Client: The target is a GGDEF domain-containing protein from Streptomyces.

Target sequence: MGDSHTHGLAVLFFALRDFKAINTRFGHDAGDGVLVEVARRLGEAVRDGDTVARYGGDEFVVLADGLDAAGAHTAAVWMQDRIHLPIPLGDQTVRMHAGVGIAWAQCGTAPADILRAARGFSS

Starting minibinder: MKADITYIDKRKGKTYHFEAEGYLYEDGTIDIYIKTPKGLRKLPRPPRQILLLFQILFAKEKEEQQ

Modelled complex:
């Protein structure tokens, strides 16, 4: 029982599919509501010390420290599933789908090298 | 680079929500500003996660331009 466990940084990218169609169909106020709700769900899913950011309009990134590679994958799937749950918009609901990219790296890895290791998948 | 950030401070048990802008310089340093009602105000000592966030976002932007 002497083996070390490897922990590092998980960088999880989420991109909403067809978000512009929400703005077109329901208006920008509805689109803003979707973005707020996705951010809220990711914020509930992250642990103490994690960071959630929205950038580029409809893209999100999560930094989760202290996970091994399998943990990063598990967290990404769990967060993706949360995004996929129906989103209330007034009297209606919509469903968003998100593509996810997963990068995991040991402590001290340069950001560009983290990104080169990234793997993408979608539900 | 603009981002809407949720940051969780482990020691204080607090969650922060703010809009930030990062500026990358030729020497590789990054200044981070938060938006306030009076304009942008610099974070003189940004939390490590926030600095790392912008480092990653700038690196991602650079790779997409190549």
């Amino acid at each position: 029982m002497g083996d070390s466990h490897t922990h590092g940084l998980a960088v999880l990218f989420f991109a909403l599919r067809d978000f512009k169609a929400i703005n077109t169909r329901f208006g920008h106020d509805a689109g803003d509501g979707v973005l707020v709700e996705v951010a809220r769900r990711l914020g509930e899913a992250v642990r103490d010390g994690d960071t959630v950011a929205r950038y580029g309009g409809d893209e999100f990134v999560v930094l989760a420290d202290g996970l091994d590679a399998a943990g990063a994958h598990t967290a990404a799937v769990w967060m993706q599933d949360r995004i996929h749950l129906p989103i209330p918009l007034g009297d209606q609901t919509v469903r968003m789908h998100a593509g996810v990219g997963i990068a995991w790296a040991q402590c001290g890895t340069a950001p560009a090298d983290i990104l080169r290791a990234a793997r993408g998948f979608s539900s | 680079m603009k981002a809407d950030i949720t940051y969780i401070d482990k020691r204080k048990g607090k969650t922060y929500h703010f809009e930030a802008e990062g500026y990358l310089y030729e020497d590789g340093t990054i200044d981070i500003y938060i938006k306030t009602p009076k304009g942008l105000r610099k974070l003189p000592r940004p939390p490590r996660q926030i600095l790392l966030l912008f480092q990653i976002l700038f690196a991602k932007e650079k790779e997409e331009q190549q």

Consultant: Every structure and binding outcome here comes from computation rather than measurement.

Client: What does Tyr7Phe + Asp9Leu + Gln49Asn do to the interaction with the target?

Consultant: It is predicted to tighten it greatly, and this design becomes the baseline. On the binder's first strand, Tyr7 and Asp9 hardly reach the target, whereas Phe7 rests against target Thr51 and Ala53, and Leu9 against Thr51. In the binder's helix, Asn49 keeps the contact with target Leu63 but loses the hydrogen bond to the Gly49 backbone. The strand pairing also slides: binder Thr6 replaces Asp4 opposite target Arg54, and Ile8 replaces Thr6 opposite Val52. Better nonpolar cover may favor this pose, but the design cannot apportion credit among its mutations.

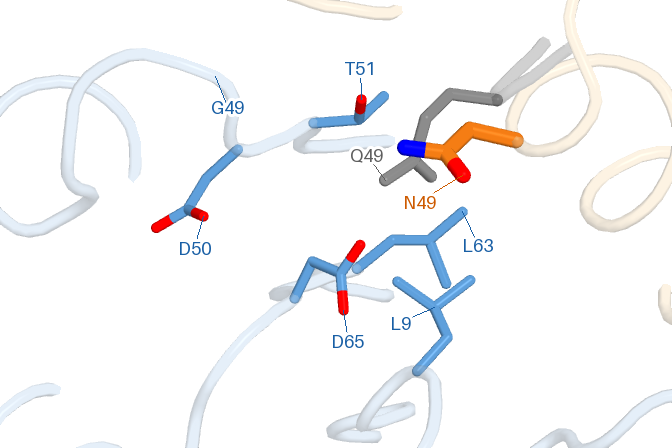
Gln49Asn near target Gly49, Thr51 and Leu63, with the old side chain gray, the new one orange and target residues blue. In every panel, a dashed line is a polar contact in that particular model; the text follows the consensus of the predictions, so the two can differ.

Client: Would the Ile56Phe variant bind less well than the baseline?

Consultant: Yes, far less well in the prediction. From the helix, Ile56 touches target Phe13, Tyr55, Ile114 and Leu115. The ring adds Val11 and Pro111, but binder positions 5, 53 and 56 all lose contact with Tyr55. Its bulk probably disturbs how the binder sits, so Ile56 stays.

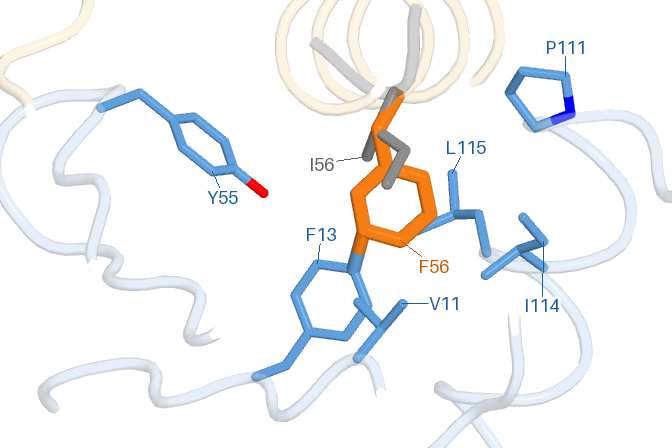
Ile56Phe among target Val11, Phe13, Tyr55, Pro111, Ile114 and Leu115.

Client: Does the Leu52Lys variant bind less or more avidly?

Consultant: Less avidly, by prediction, so the baseline stands. Leu52, in the helix, only grazes a nonpolar patch that includes target Leu9, Val11, Leu63 and Ile114. Lysine reaches Leu9 but gains no salt bridge, and placing an unpartnered charge there is probably costly.

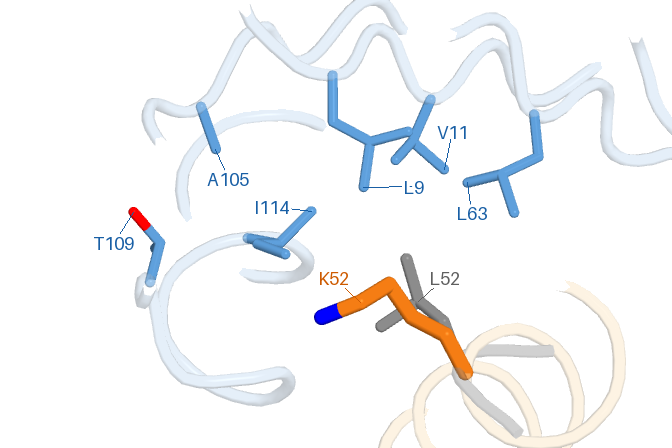
Leu52Lys beside target Leu9, Val11, Leu63 and Ile114.

Client: Does Leu53Ile reduce binding?

Consultant: No, it increases predicted binding and joins the baseline. Both side chains reach from the helix to target Ala53, Val61 and Leu63. Isoleucine gives up the contact and backbone hydrogen bond with Tyr55, while binder Leu52 gains target Pro111 and Ile56 gains Val11. Branching closer to the backbone may seat the helix better, though the contacts show trades rather than an obvious gain.

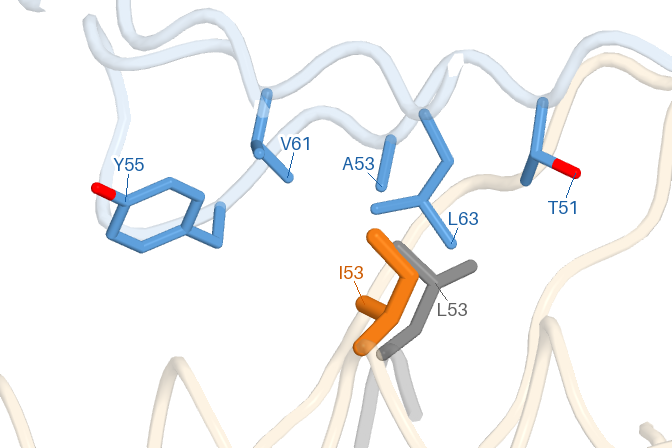
Leu53Ile with target Ala53, Tyr55, Val61 and Leu63.

Client: Does Leu57Lys represent an improvement in binding?

Consultant: No, it is a large predicted regression, and Leu57 stays. This helix residue lies against target Tyr55 and Val61. With lysine, the binder cannot be placed reliably, so there are no new contacts to interpret. A charge presumably suits that hydrophobic surface poorly.

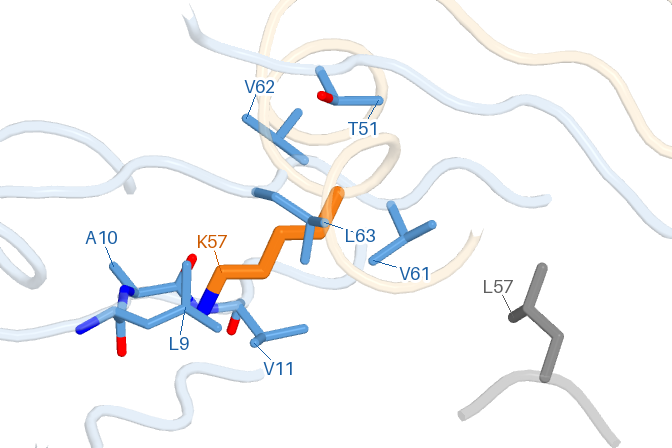
Leu57Lys laid onto the earlier design's pose, with target Val11, Val61 and Leu63.

Client: What does Thr6Asp do to the interaction?

Consultant: Nothing notable; the predicted interaction holds and the baseline keeps Thr6. Both residues pair with target Arg54 through the strand backbone. Aspartate adds side-chain contact and a salt bridge to that arginine, but the ion pair may only repay the cost of shedding water.

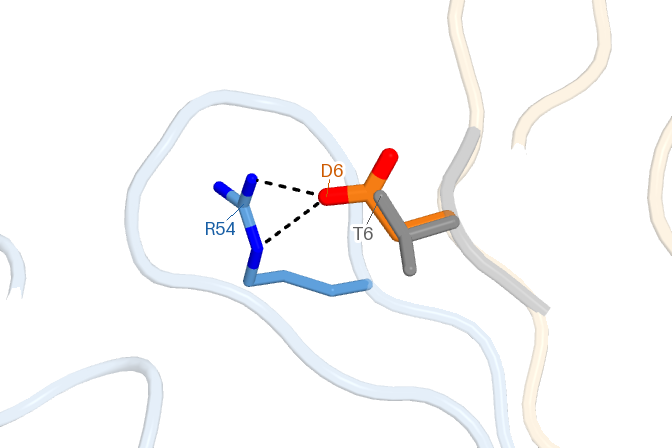
Thr6Asp next to target Arg54.

Client: Would the Ile53Phe variant bind less well than the baseline?

Consultant: Yes, it is expected to bind much less well, so Ile53 remains. The ring keeps target Ala53, Val61 and Leu63 and extends to Thr51 and Val52, while binder Lys10 loses a hydrogen bond to target Gly43. The site seems to accept leucine or isoleucine but to be crowded by a ring, despite the extra contacts.

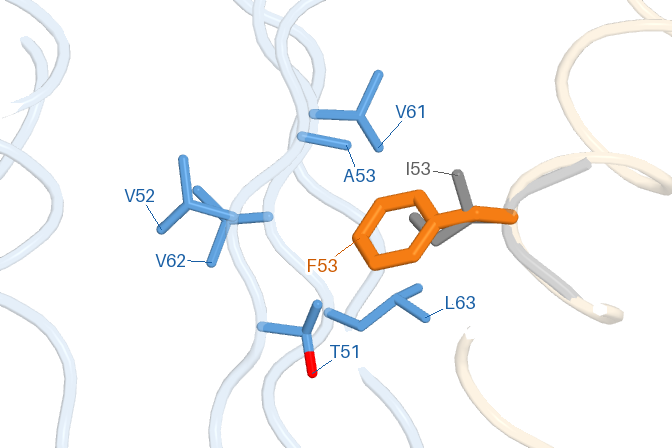
Ile53Phe against target Thr51, Val52, Ala53, Val61 and Leu63.

Client: Does the Leu52Tyr variant bind less or more avidly?

Consultant: More avidly in the model, making it the new baseline. Leu52 touches target Leu63 and Pro111. Tyrosine touches Leu9 and Leu63 and hydrogen-bonds to the backbone of Thr109 in a target loop, while binder Ile56 picks up Pro111. A ring with a polar tip plausibly suits a nonpolar patch bordered by available backbone.

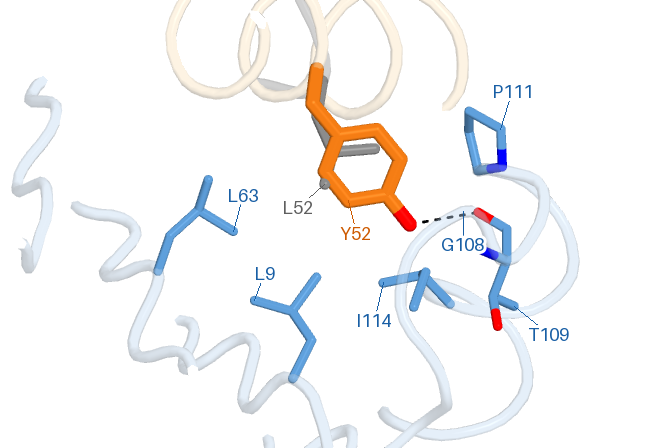
Leu52Tyr with target Leu9, Leu63, Thr109 and Pro111.

Client: Does Asp4Glu + Tyr52Ile + Lys60Met reduce binding?

Consultant: Yes, predicted binding falls, and none is kept. Strand position 4 scarcely meets target Arg54 and Tyr55 with either acid. Ile52 retains only target Leu63, losing Leu9 and the Thr109 bond. Further along the helix, Lys60 lies against target Phe13, Tyr55 and Leu115 and forms a salt bridge with Glu59; methionine keeps only Phe13. Either helix mutation could account for the decline.

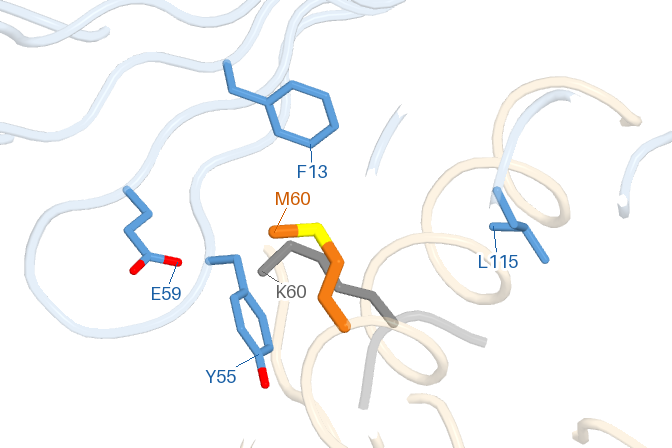
Lys60Met near target Phe13, Tyr55, Glu59 and Leu115.

Client: Does Leu9Asp represent an improvement?

Consultant: No, the prediction is a large regression, and the binder keeps Leu9. Leucine covers target Thr51, whereas aspartate ends up near the like charge of target Asp48. The strand slips back to its starting pairing, and binder Phe7 loses target Thr51 and Ala53. This reversal suggests that position 9 contributes substantially to the first design's gain, through nonpolar contact, removal of repulsion or both.

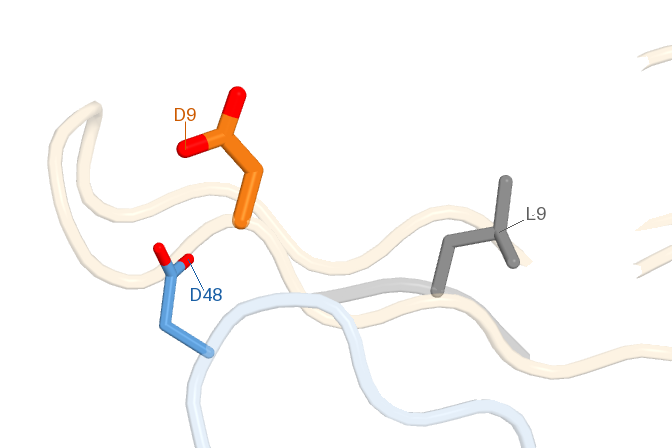
Leu9Asp near target Asp48, with the old binder laid onto the new pose.

Client: What does Ala3Gln do to the interaction?

Consultant: The computed interaction is essentially unchanged, and so is the baseline. Ala3, near the start of the strand, has no consistent contact, and glutamine merely brushes target Tyr55. The position seems too peripheral to matter much.

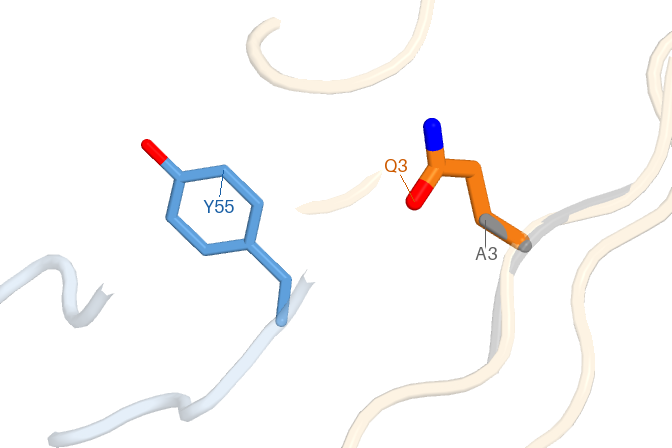
Ala3Gln near target Tyr55.

Client: Would the Tyr52Lys variant bind less well than the baseline?

Consultant: Yes, less well by prediction, so Tyr52 stays. Lysine still touches target Leu9 and Leu63, but the Thr109 hydrogen bond disappears, as does the contact between binder Ile56 and target Pro111. As with Leu52Lys, a flexible, charged side chain appears ill matched to this patch.

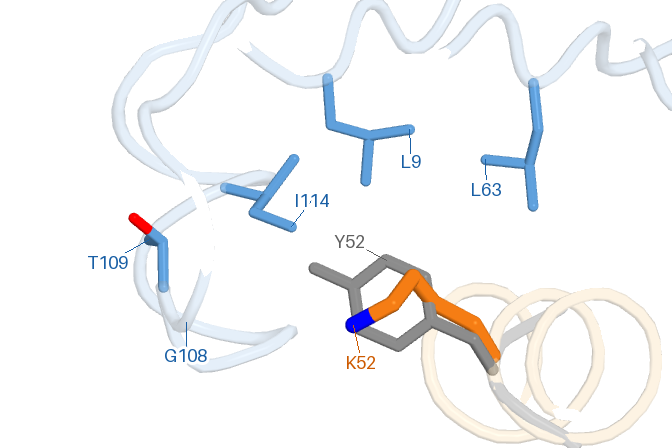
Tyr52Lys with target Leu9, Leu63 and Thr109.

Client: Does the Tyr52Phe + Ala59Ser + Lys60Ile variant bind less or more avidly?

Consultant: Far less avidly in the model, and the baseline stands. Phe52 keeps target Leu9 and Leu63 and adds Pro111 and Ile114, but has no hydroxyl for Thr109. Ala59 only skims the target, while Ser59 meets its Ala112. Ile60 retains target Tyr55 and Leu115 but loses Phe13 and the Glu59 salt bridge. The lost polar links are plausible causes, though none of these helix mutations is isolated.

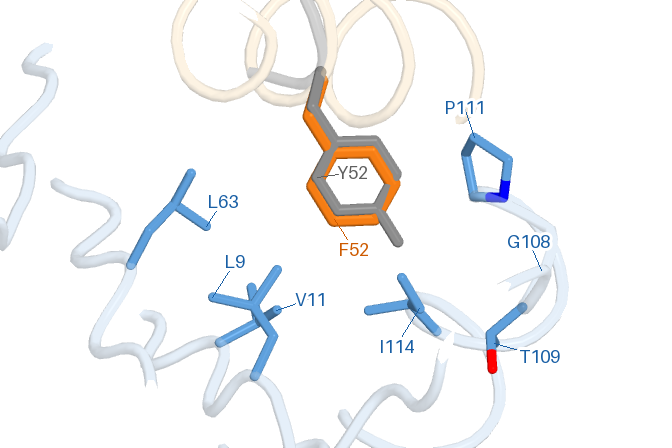
Tyr52Phe among target Leu9, Leu63, Thr109, Pro111 and Ile114.

Client: Does Phe7Tyr + Tyr52His + Ile56Phe reduce binding?

Consultant: Yes, it sharply reduces predicted binding, and all three are dropped. Tyr7 keeps target Ala53 but loses Thr51. His52 keeps target Leu63 and gains Pro111, giving up Leu9 and the Thr109 bond. Phe56 trades target Phe13 and Pro111 for Val61 and Leu115, and binder Lys60 loses its salt bridge. Ile56Phe is very unfavorable alone on an earlier baseline, so it may explain much of this, but the others could contribute.

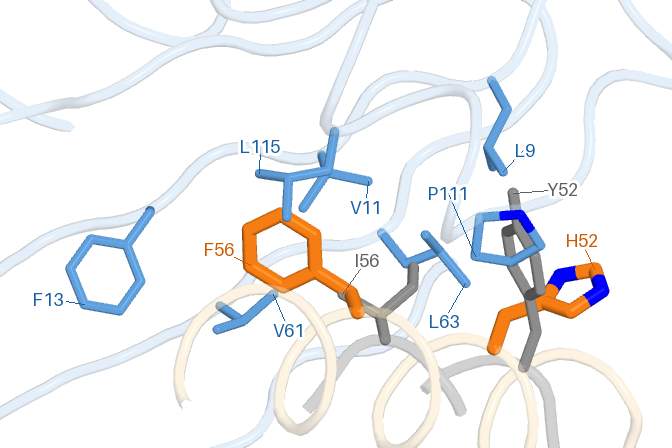
Ile56Phe and Tyr52His with target Leu9, Val11, Phe13, Val61, Leu63, Pro111 and Leu115.

Client: Does Lys60Met alone represent an improvement?

Consultant: No, it is a predicted regression, so Lys60 remains. Methionine preserves the contacts with target Phe13, Tyr55 and Leu115 but cannot form the salt bridge to Glu59, and binder Ile56 loses target Pro111. Lysine apparently does two jobs: its carbon chain covers nonpolar surface while its tip pairs with an acid.

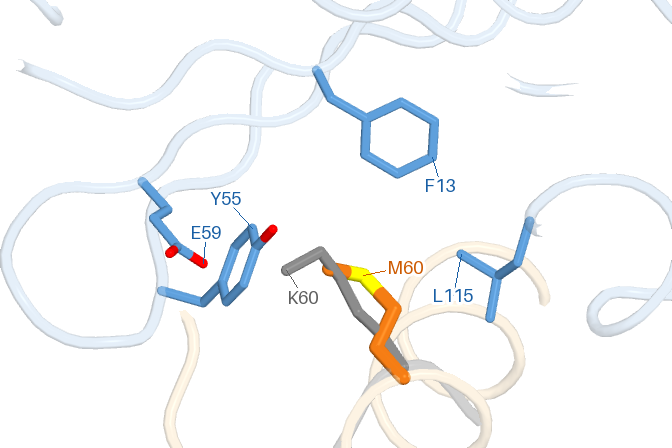
Lys60Met alone, with target Phe13, Tyr55, Glu59 and Leu115.

Client: What does Leu9Val do to the interaction?

Consultant: It leaves the modelled interaction about the same, and the baseline keeps leucine. Valine also covers target Thr51, which binder Ile53 now reaches too. Set beside Leu9Asp, this suggests that being nonpolar matters more here than exact size.

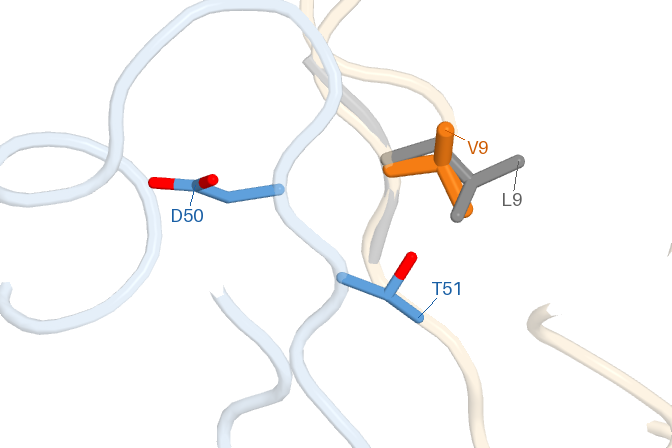
Leu9Val beside target Asp50 and Thr51.

Client: Would the Ile8Gln + Lys10Val + Ala59Val variant bind less well than the baseline?

Consultant: Yes, less well in the prediction, so none is adopted. Gln8 retains the strand's contacts with target Ala39 and Val52 and adds a hydrogen bond to the Ala39 backbone. Lys10 bonds to the backbone of target Gly43, Glu44 and Val46 and lies along Val46, Arg47 and Asp48; valine keeps only the backbone pairing with Gly49. Val59 gains target Pro111, Ala112 and Leu115. Losing the lysine's network may outweigh these gains, though the mutations are not separated.

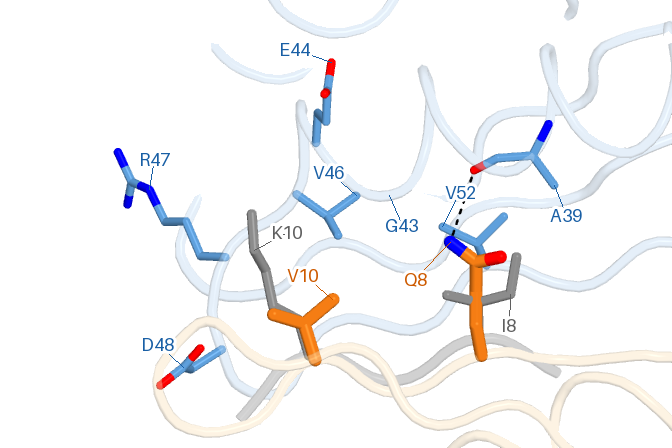
Lys10Val and Ile8Gln with target Ala39, Gly43, Glu44, Val46, Asp48 and Val52.

Client: Which design is best overall?

Consultant: The one carrying Tyr7Phe + Asp9Leu + Gln49Asn + Leu52Tyr + Leu53Ile. It is predicted to bind far better than the start, with a confidently modelled interface.

Final sequence: MKADITFILKRKGKTYHFEAEGYLYEDGTIDIYIKTPKGLRKLPRPPRNILYIFQILFAKEKEEQQ

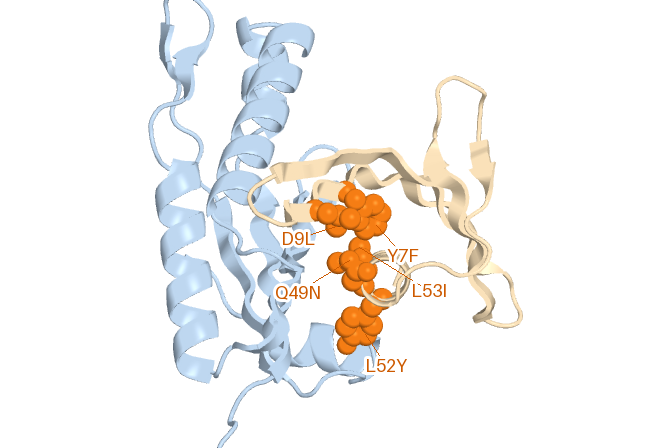
The whole final complex, with the target pale blue, the binder pale orange and side chains that differ from the start as orange spheres.

Client: What does this target want from a binder?

Consultant: The predictions favor a strand that pairs with the target's own, alongside a helix that covers its hydrophobic surface. On the strand, binder Thr6, Ile8 and Lys10 make backbone bonds to target Arg54, Val52 and Gly49. Position 9 favors a nonpolar residue, leucine or valine, over target Thr51, with Phe7 covering the same area. Lys10 also ties into the target backbone around Gly43 to Val46 and seems worth keeping, although the evidence for positions 7 and 10 comes only from combined mutations.

On the helix, the predictions favor medium-sized aliphatic side chains: Ile53 against target Ala53, Val61 and Leu63, Ile56 against Val11, Phe13 and Pro111, and Leu57 against Tyr55. Two positions favor a nonpolar body with a polar tip: Tyr52, reaching the target's Thr109 backbone, and Lys60, reaching its Glu59.

They disfavor phenylalanine at binder positions 53 and 56, lysine at 52 and 57, aspartate at 9 and loss of the charge at 60. Glutamine at 3 and an added salt bridge at 6 bring no predicted gain, so fit and chemical match appear to matter more than simply adding contacts.